# Nanobody designs against an Alteromonas McjB domain

A phenylalanine in the last helix of the target sits against the nanobody's framework and its CDR2 and CDR3 loops. The target is the Microcin J25-processing protein McjB C-terminal domain-containing protein from Alteromonas, possibly just one domain of it. All structures and binding changes here are computed predictions, not observations.

Target: MLLNIVANWFYGVNWSVINSRQSRNSSGQEMKWFLVAWFKLAKWHLTINYRAYSVWRHEVVSPCHDLVISSSEGIDPMALIKQVDLAADHHLFKLNSLRRCVVQREMLVRNGVPATLHFGAYSKLGDTKVKCWLDVGGKLLNENPSEIAKYKELDLSKPKGIDWLAFLL

Starting nanobody: QVQLQESGGGLVQAGGSLRLSCAASGSVTSDWNKGWYRQAPGKEREFVAAIISGGRTNYADSVKGRFTISRDNAKNTVYLQMNSLKPEDTAVYYCAVVDPSYDYNIYWGQGTQVTVSS

Computed backbone of the complex, before any changes:
């Protein structure tokens, strides 16, 4: 499914209105998120690279990760996501969109923000592009809506979608 | 620039064996995931086997125990050993490699025909 982001104007859904948890982040909280993200990124990089896909695929494909573990406490999802990206940019490993999105979702869910992970593909001139991204209640967190609209979402509940994921990792 | 050179296809009797090769060049390195897909006439392209940058392998259920994927990092080449071939294995086999950049780019070879006669 293309997210109906352009028609449902993400910008009309003000993050300050949805996220009563916004603007509670201090420099100390951001440093804690950076450090947690750094180690989670390392763990996931090693897991994806060296553990059998069957061991960890549930963290990527399972909709049960949409469940909120704790209540939201005014967390700004974009601030958290930015700290994960900052940690990834200053990392020892190359960290692609999958590794970043998995860590971002894991940290968002632990902080009471239900985030959904998506995979999409489109083919152009014989090549195939695949991207991983997140949303919260249909609002994109880490991607430009016009770019995401180009992708046809992969149905990870079907064997073909799972096979694509197993190859891409 | 990504360049993939496939070889080793052909005609073989059921129960026989073939070995496919795919030599990668250009920007492809040993940390790119490499694998094989196949497409039979009138069907969608389907996954066969992959070897991931860390060396672990994945196989489609339909080929487990019969096909073995391997690689030679010095030659930047991936191989598919196909044993106990069946008529349903008849397809065009495509080499594929995955750029490990932030977004995934999959590059495809031109394909090599494998025909298994009964």
């Amino acid at each position: 499914m293309l997210l109906n982001i352009v028609a449902n104007w993400f910008y009309g859904v003000n993050w300050s209105v949805i996220n009563s948890r916004q603007s509670r982040n201090s420099s100390g909280q951001e440093m804690k998120w950076f450090l947690v993200a750094w180690f989670k990124l390392a763990k996931w990089h090693l897991t994806i690279n060296y553990r059998a896909y069957s061991v960890w695929r549930h963290e990527v494909v399972s909709p049960c990760h949409d469940l909120v573990i704790s209540s939201s406490e005014g967390i700004d999802p974009m601030a958290l996501i930015k700290q994960v990206d900052l940690a990834a940019d200053h990392h020892l490993f190359k960290l692609n969109s999958l590794r970043r999105c998995v860590v971002q979702r894991e940290m968002l869910v632990r902080n009471g923000v239900p985030a959904t992970l998506h995979f999409g593909a489109y083919s152009k001139l014989g090549d195939t592009k695949v991207k991983c991204w997140l949303d919260v209640g249909g609002k994109l967190l880490n991607e430009n809506p016009s770019e995401i609209a180009k992708y046809k979402e992969l149905d990870l509940s079907k064997p073909k979608g799972i096979d694509w994921l197993a190859f891409l990792l | 620039q990504v360049q993939l050179q496939e070889s080793g296809g052909g005609l073989v009797q059921a129960g026989g064996s073939l070995r496919l090769s795919c030599a990668a060049s250009g920007s492809v390195t040993s940390d790119w995931n490499k694998g094989w897909y196949r497409q039979a006439p009138g069907k969608e392209r389907e996954f066969v086997a992959a070897i991931i940058s860390g060396g672990r392998t994945n196989y489609a259920d339909s080929v487990k125990g019969r096909f073995t994927i391997s690689r030679d990092n010095a030659k930047n080449t991936v191989y598919l050993q196909m044993n106990s071939l069946k008529p349903e294995d008849t397809a065009v086999y495509y080499c594929a490699v995955v750029d490990p950049s932030y977004d995934y780019n999959i590059y495809w070879g031109q394909g090599t025909q494998v025909t298994v006669s009964s």

Numbering is sequential along each chain, not by an antibody scheme. Residues belong to the binder unless marked as the target's. Each design mutates the working design, the best so far, and is compared with it.

## Design 1

Following p.Asn105Gly/p.Tyr107Leu, predicted binding is greatly reduced. In CDR3, Gly105 has no side chain to keep the hydrogen bond to target Lys129, while Leu107 still rests on target Asp127. Glycine may also loosen the loop where it pairs with a target strand.

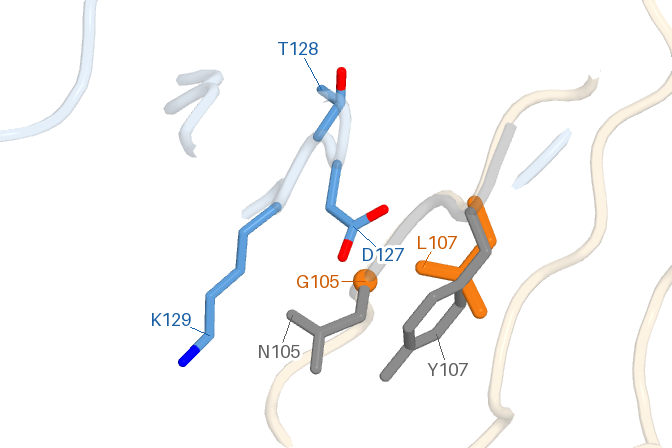
p.Asn105Gly/p.Tyr107Leu beside target Asp127, Thr128 and Lys129, with old side chains gray, new ones orange and target residues blue. Dashes in these pictures mark polar contacts in a single prediction; the discussion ignores those that don't recur across predictions.

## Design 2

With p.Asn33Tyr/p.Tyr102Leu, the binder is expected to bind far less tightly. Asn33 in CDR1 normally hydrogen-bonds to the target backbone at Phe167 to Leu169, and Tyr102 in CDR3 lies against target Asn96, Ser97 and Arg100. The mutant cannot be placed reliably, so its contacts are unknown.

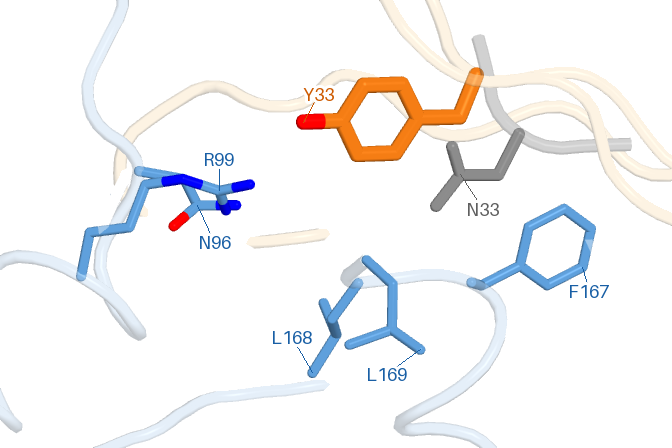
p.Asn33Tyr near target Phe167, Leu168 and Leu169.

## Design 3

If p.Arg56Val/p.Tyr102Ser is tested, it should come out about level with the working design. In CDR2, Val56 trades hydrogen bonds to the backbone of target Ile48 and Arg51 for packing on target Tyr50 and Arg51. Ser102 gives up most of tyrosine's contacts, perhaps offset by Pro100 and Ser101 newly reaching the target.

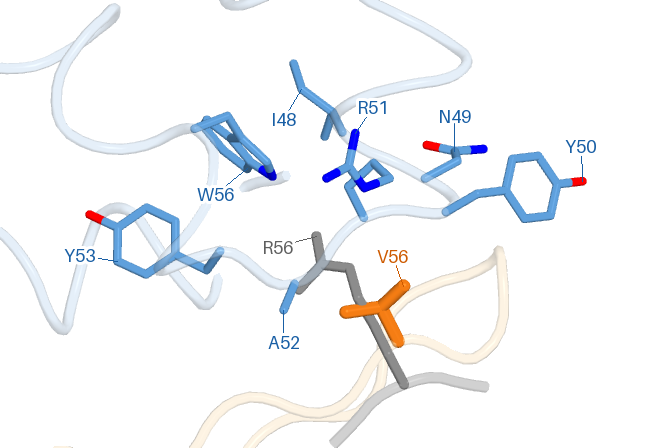
p.Arg56Val near target Ile48, Tyr50 and Arg51.

## Design 4

Following p.Asn33Gly/p.Asn105Gly, modelled binding falls sharply. Both amides go, one bonded to the target's tail and the other to target Lys129. No dependable binding arrangement emerges to show which loss matters more.

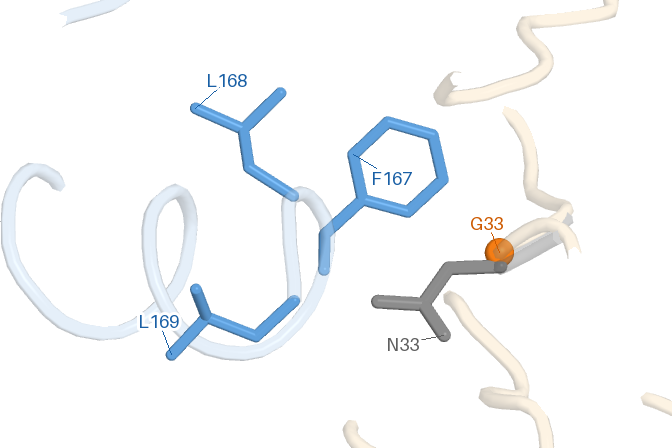
p.Asn33Gly beside target Phe167, Leu168 and Leu169.

## Design 5

With p.Gly54Asn/p.Tyr104Ile, the binder is expected to bind more tightly. Asn54 gives CDR2 a hydrogen bond to the backbone of target Asn49 and packing on target Tyr50, where glycine hardly reaches. In CDR3, Ile104 loses tyrosine's hydrogen bond to target Asn96 but keeps the backbone pairing with target Val130 and adds nonpolar contact with target Leu169. Both mutations carry forward.

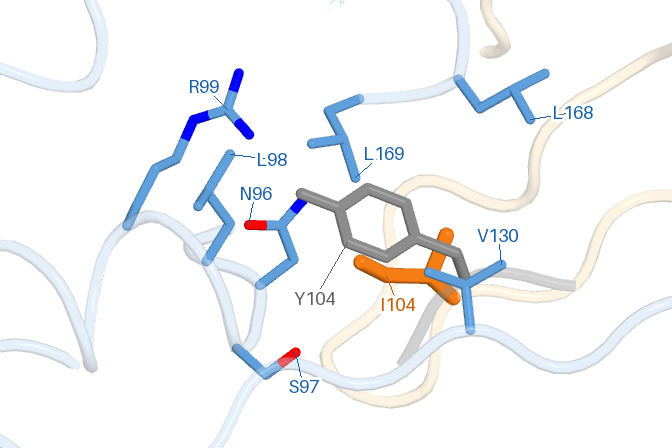
p.Tyr104Ile among target Asn96, Val130 and Leu169.

## Design 6

If p.Asn33Pro/p.Tyr102Trp is tested, it should fall behind the working design. Pro33 packs on target Leu169, which Asn33 by now only grazes. Trp102 keeps target Arg100 but loses hydrogen bonds to target Ser97, Lys131 and Glu143. The binder shifts, and Phe47 leaves target Phe167.

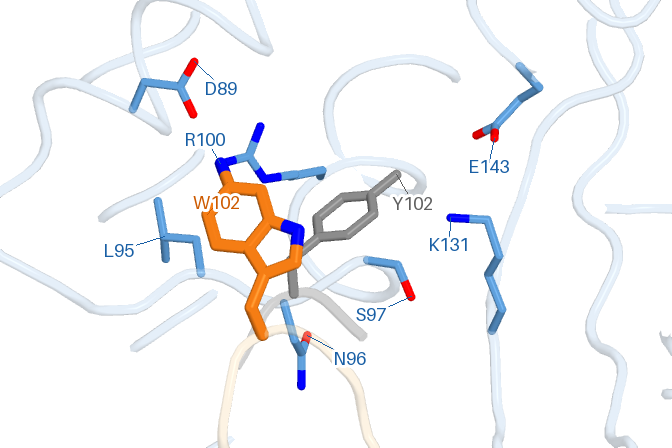
p.Tyr102Trp near target Ser97, Arg100, Lys131 and Glu143.

## Design 7

Following p.Asn58Arg/p.Ser101Ala, predicted binding is essentially unaltered. Arg58 in CDR2 exchanges packing on target Phe167 for hydrogen bonds to the backbone of target Ile48 and Phe167, apparently an even trade. Ala101, like serine, only brushes target Asn96.

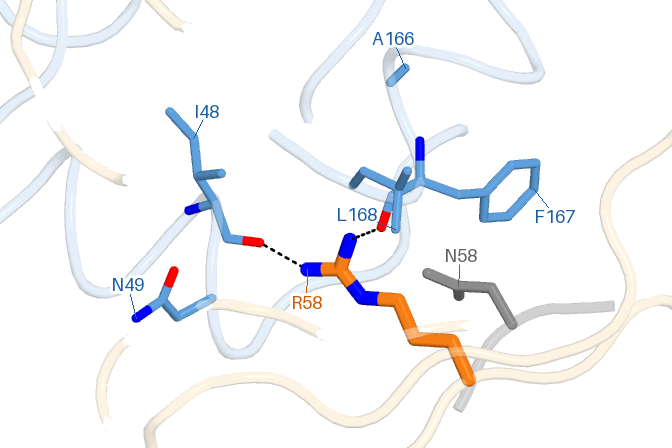
p.Asn58Arg near target Ile48 and Phe167.

## Design 8

With p.Asn54Ser/p.Asn58Asp, tighter binding is expected. The smaller Ser54 keeps the hydrogen bond to the backbone of target Asn49 and now packs on that residue as well as target Tyr50. Asp58 leaves target Phe167, and Asn105 loses its bond to target Lys129, so contacts explain the gain only partly. Both mutations join the working design.

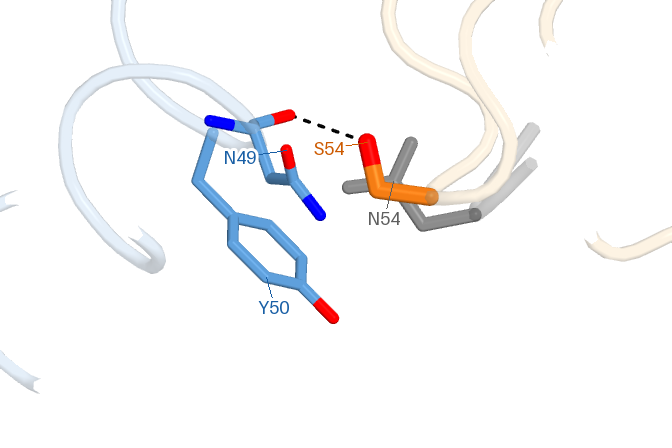
p.Asn54Ser beside target Asn49 and Tyr50.

## Design 9

If p.Ile52Pro/p.Tyr107Pro is tested, it should finish far behind the working design. Position 52 in CDR2 loses its packing on target Asn49, and position 107 nearly lets go of target Asp127. Arg56 also loses its hydrogen bonds to the target backbone. Proline's rigid ring may distort either loop.

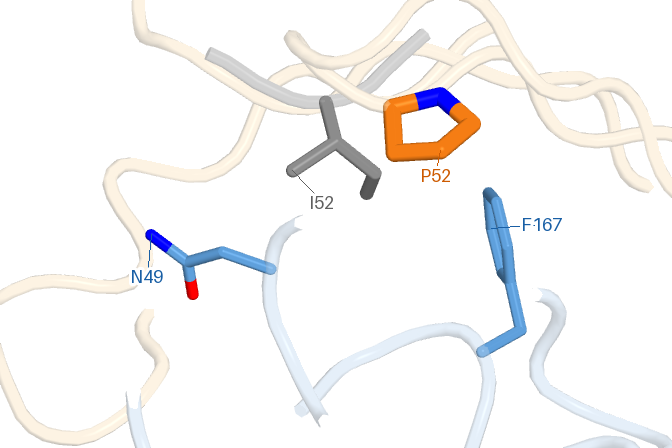
p.Ile52Pro near target Asn49 and Phe167.

## Design 10

Following p.Gly35Ala/p.Ser53Arg/p.Ile104Leu, predicted binding is reduced. Ala35 in CDR1 scarcely reaches target Leu168, and Leu104 keeps isoleucine's contacts while adding target Leu169. Arg53 hydrogen-bonds to target Asn49 but brings positive charge close to target Arg99, a possible repulsion. Ala50 also loses target Phe167.

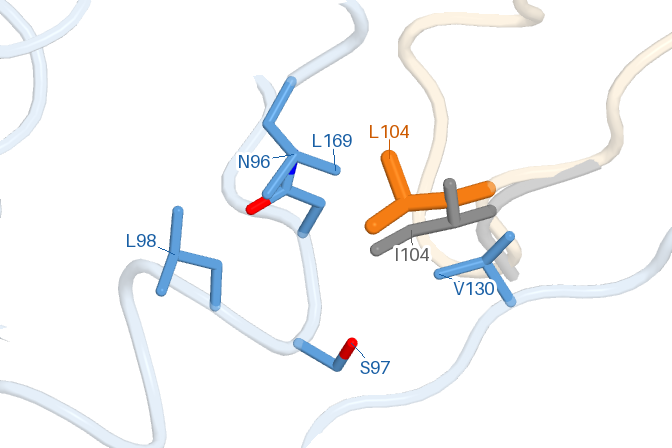
p.Ile104Leu among target Asn96, Val130 and Leu169.

## Design 11

With p.Ser54Lys/p.Tyr102Trp, the binder is expected to bind much less tightly. Lys54 stays on target Tyr50 but drops serine's hydrogen bond to target Asn49. Trp102 again retains only target Arg100, suggesting that the larger ring cannot settle where tyrosine bonds to target Ser97 and Lys131.

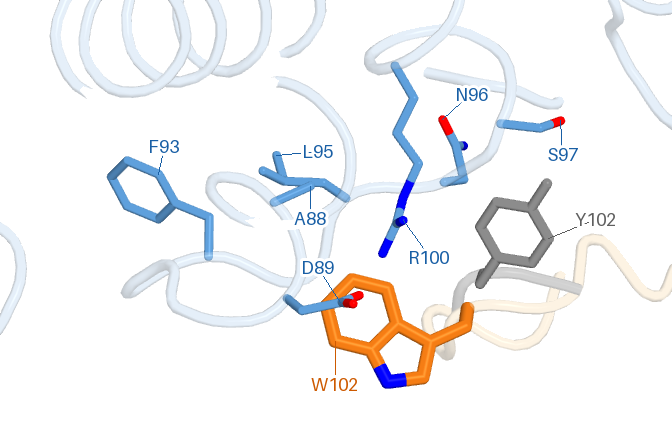
p.Tyr102Trp near target Asn96, Ser97 and Arg100.

## Design 12

If p.Ser54His/p.Asn105Gln is tested, it should trail the working design. His54 hydrogen-bonds to target Asn49 and Tyr50, replacing serine's bond to the backbone. Gln105 bonds to the backbone of target Thr128 and packs on target Lys129, both of which asparagine only skims here. These richer contacts do not explain the loss.

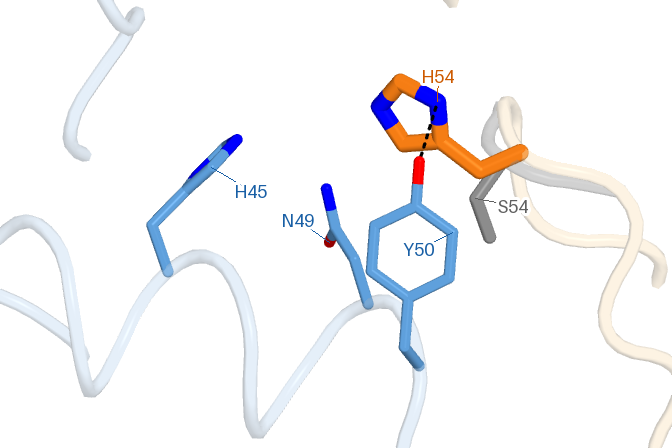
p.Ser54His beside target Asn49 and Tyr50.

## Design 13

Following p.Ile52Ala/p.Ser54Gly/p.Ile104Phe, modelled binding is greatly reduced. Trimming the two CDR2 side chains removes nearly all their hold on target Asn49 and Tyr50. Phe104 keeps the pairing with target Val130 and adds target Leu98, so the stripped CDR2 is the likelier cause.

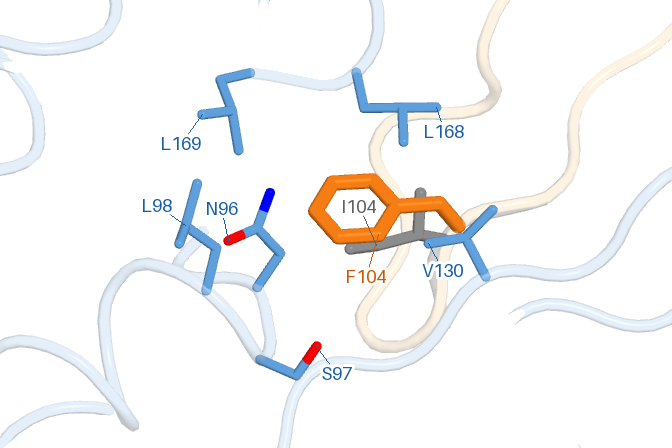
p.Ile104Phe among target Asn96, Leu98 and Val130.

## Design 14

With p.Thr29Ser/p.Ile52Lys/p.Thr57Leu, the binder is expected to bind more tightly. Lys52 still packs on target Asn49, and its amine can donate a hydrogen bond, which the backbone of target Ile48 accepts. Arg56 moves its bond from target Ile48 to target Tyr50. Positions 29 and 57 make no lasting contact before or after, so lysine is the plausible, though unisolated, contributor. All three carry forward.

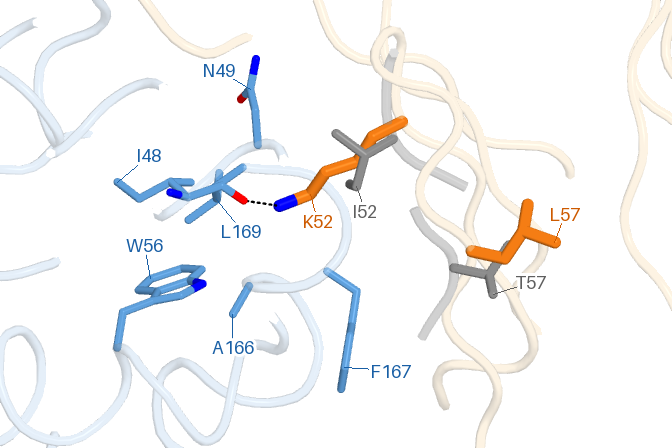
p.Ile52Lys/p.Thr57Leu near target Ile48, Asn49 and Phe167.

## Design 15

If p.Lys52Pro/p.Ile104Tyr is tested, it should rank behind the working design. Pro52 gives up both target Ile48 and Asn49. Tyr104 regains its hydrogen bond to target Asn96 but leaves target Leu169. The binder repositions, breaking the salt bridge from Asp31 to target Lys94.

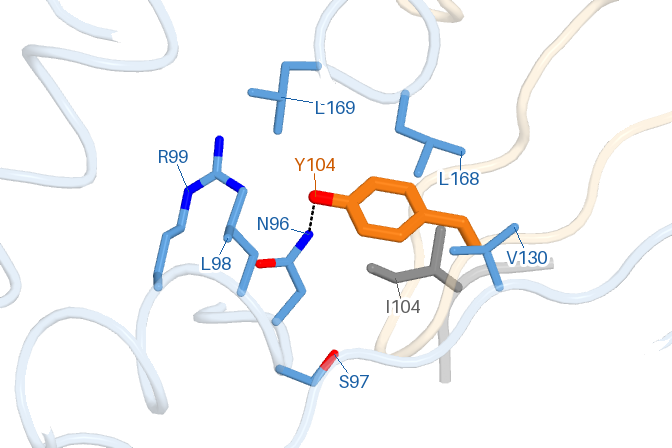
p.Ile104Tyr among target Asn96, Leu98, Val130 and Leu168.

## Design 16

Following p.Arg56Trp/p.Ala96Leu, predicted binding weakens. Trp56 covers the same target loop, Tyr50 to Ala52, without arginine's hydrogen bond. Leu96 in CDR3 reaches target Leu168, but Asn33, Ala50 and Ile106 each lose a contact with the same target helix, which suggests crowding.

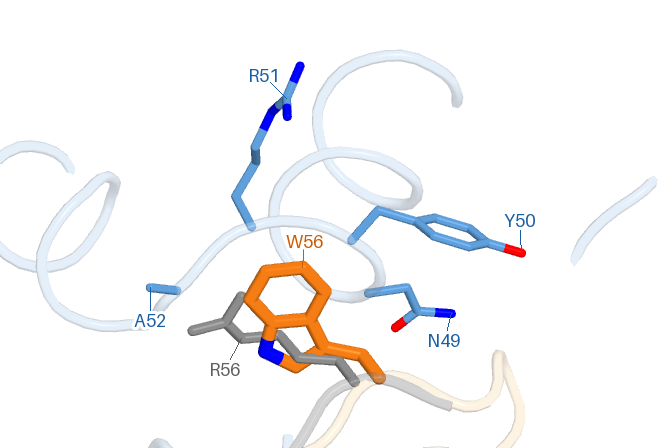
p.Arg56Trp beside target Tyr50, Arg51 and Ala52.

## Design 17

With p.Gly35Val/p.Tyr102Trp/p.Tyr107Arg, far weaker binding is expected. Val35 gains packing on target Leu168, and Arg107 turns its contact with target Asp127 into a salt bridge. However, Trp102 again forfeits target Ser97 and Lys131, Asp31 loses its salt bridge, and Ala50 parts from target Phe167.

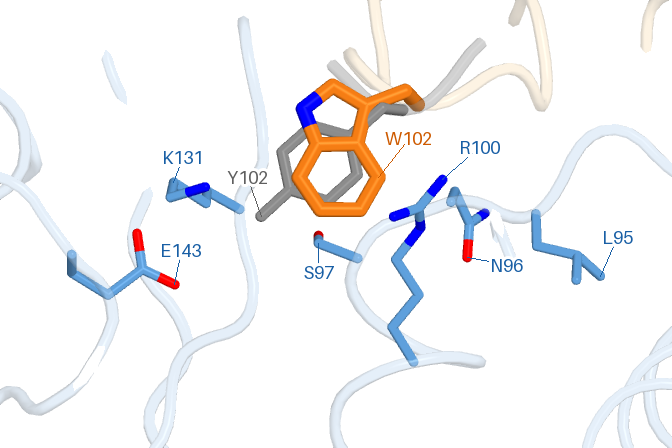
p.Tyr102Trp near target Ser97, Arg100 and Lys131.

## What the target favors

Design 14 is the best overall, with a confidently modelled interface and much stronger predicted binding than the start. It carries p.Thr29Ser/p.Ile52Lys/p.Gly54Ser/p.Thr57Leu/p.Asn58Asp/p.Tyr104Ile.

Final nanobody: QVQLQESGGGLVQAGGSLRLSCAASGSVSSDWNKGWYRQAPGKEREFVAAIKSSGRLDYADSVKGRFTISRDNAKNTVYLQMNSLKPEDTAVYYCAVVDPSYDINIYWGQGTQVTVSS

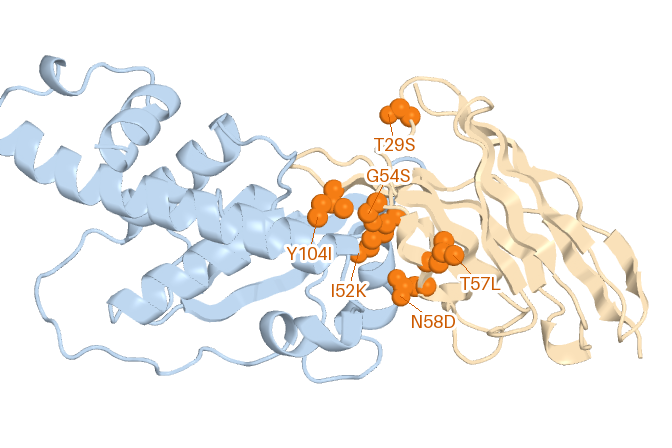
The final complex, with the target pale blue, the binder pale orange and side chains that differ from the start as orange spheres.

The predictions favor nonpolar cover for the target's last helix, from Trp164 to Leu168, supplied by binder Tyr37, Phe47, Ala50, Val98, Ile106 and Trp108. In CDR3, Ile104 and Ile106 pair their backbones with target Val130 and Thr128, while Tyr102 bridges target Ser97, Arg100 and Lys131. Acidic Asp31 and Glu44 meet target Lys94 and Lys160.

The target backbone from Ile48 to Tyr50 appears to suit hydrogen-bond donors in CDR2: a long lysine at 52, a small serine at 54 and arginine at 56, although a design with valine there holds level.

The predictions disfavor designs that replace Asn33, enlarge Gly35 or Ala96, or introduce proline or alanine at 52, tryptophan at 102 or glycine at 105. Every mutation is made alongside others, so these preferences remain inferences.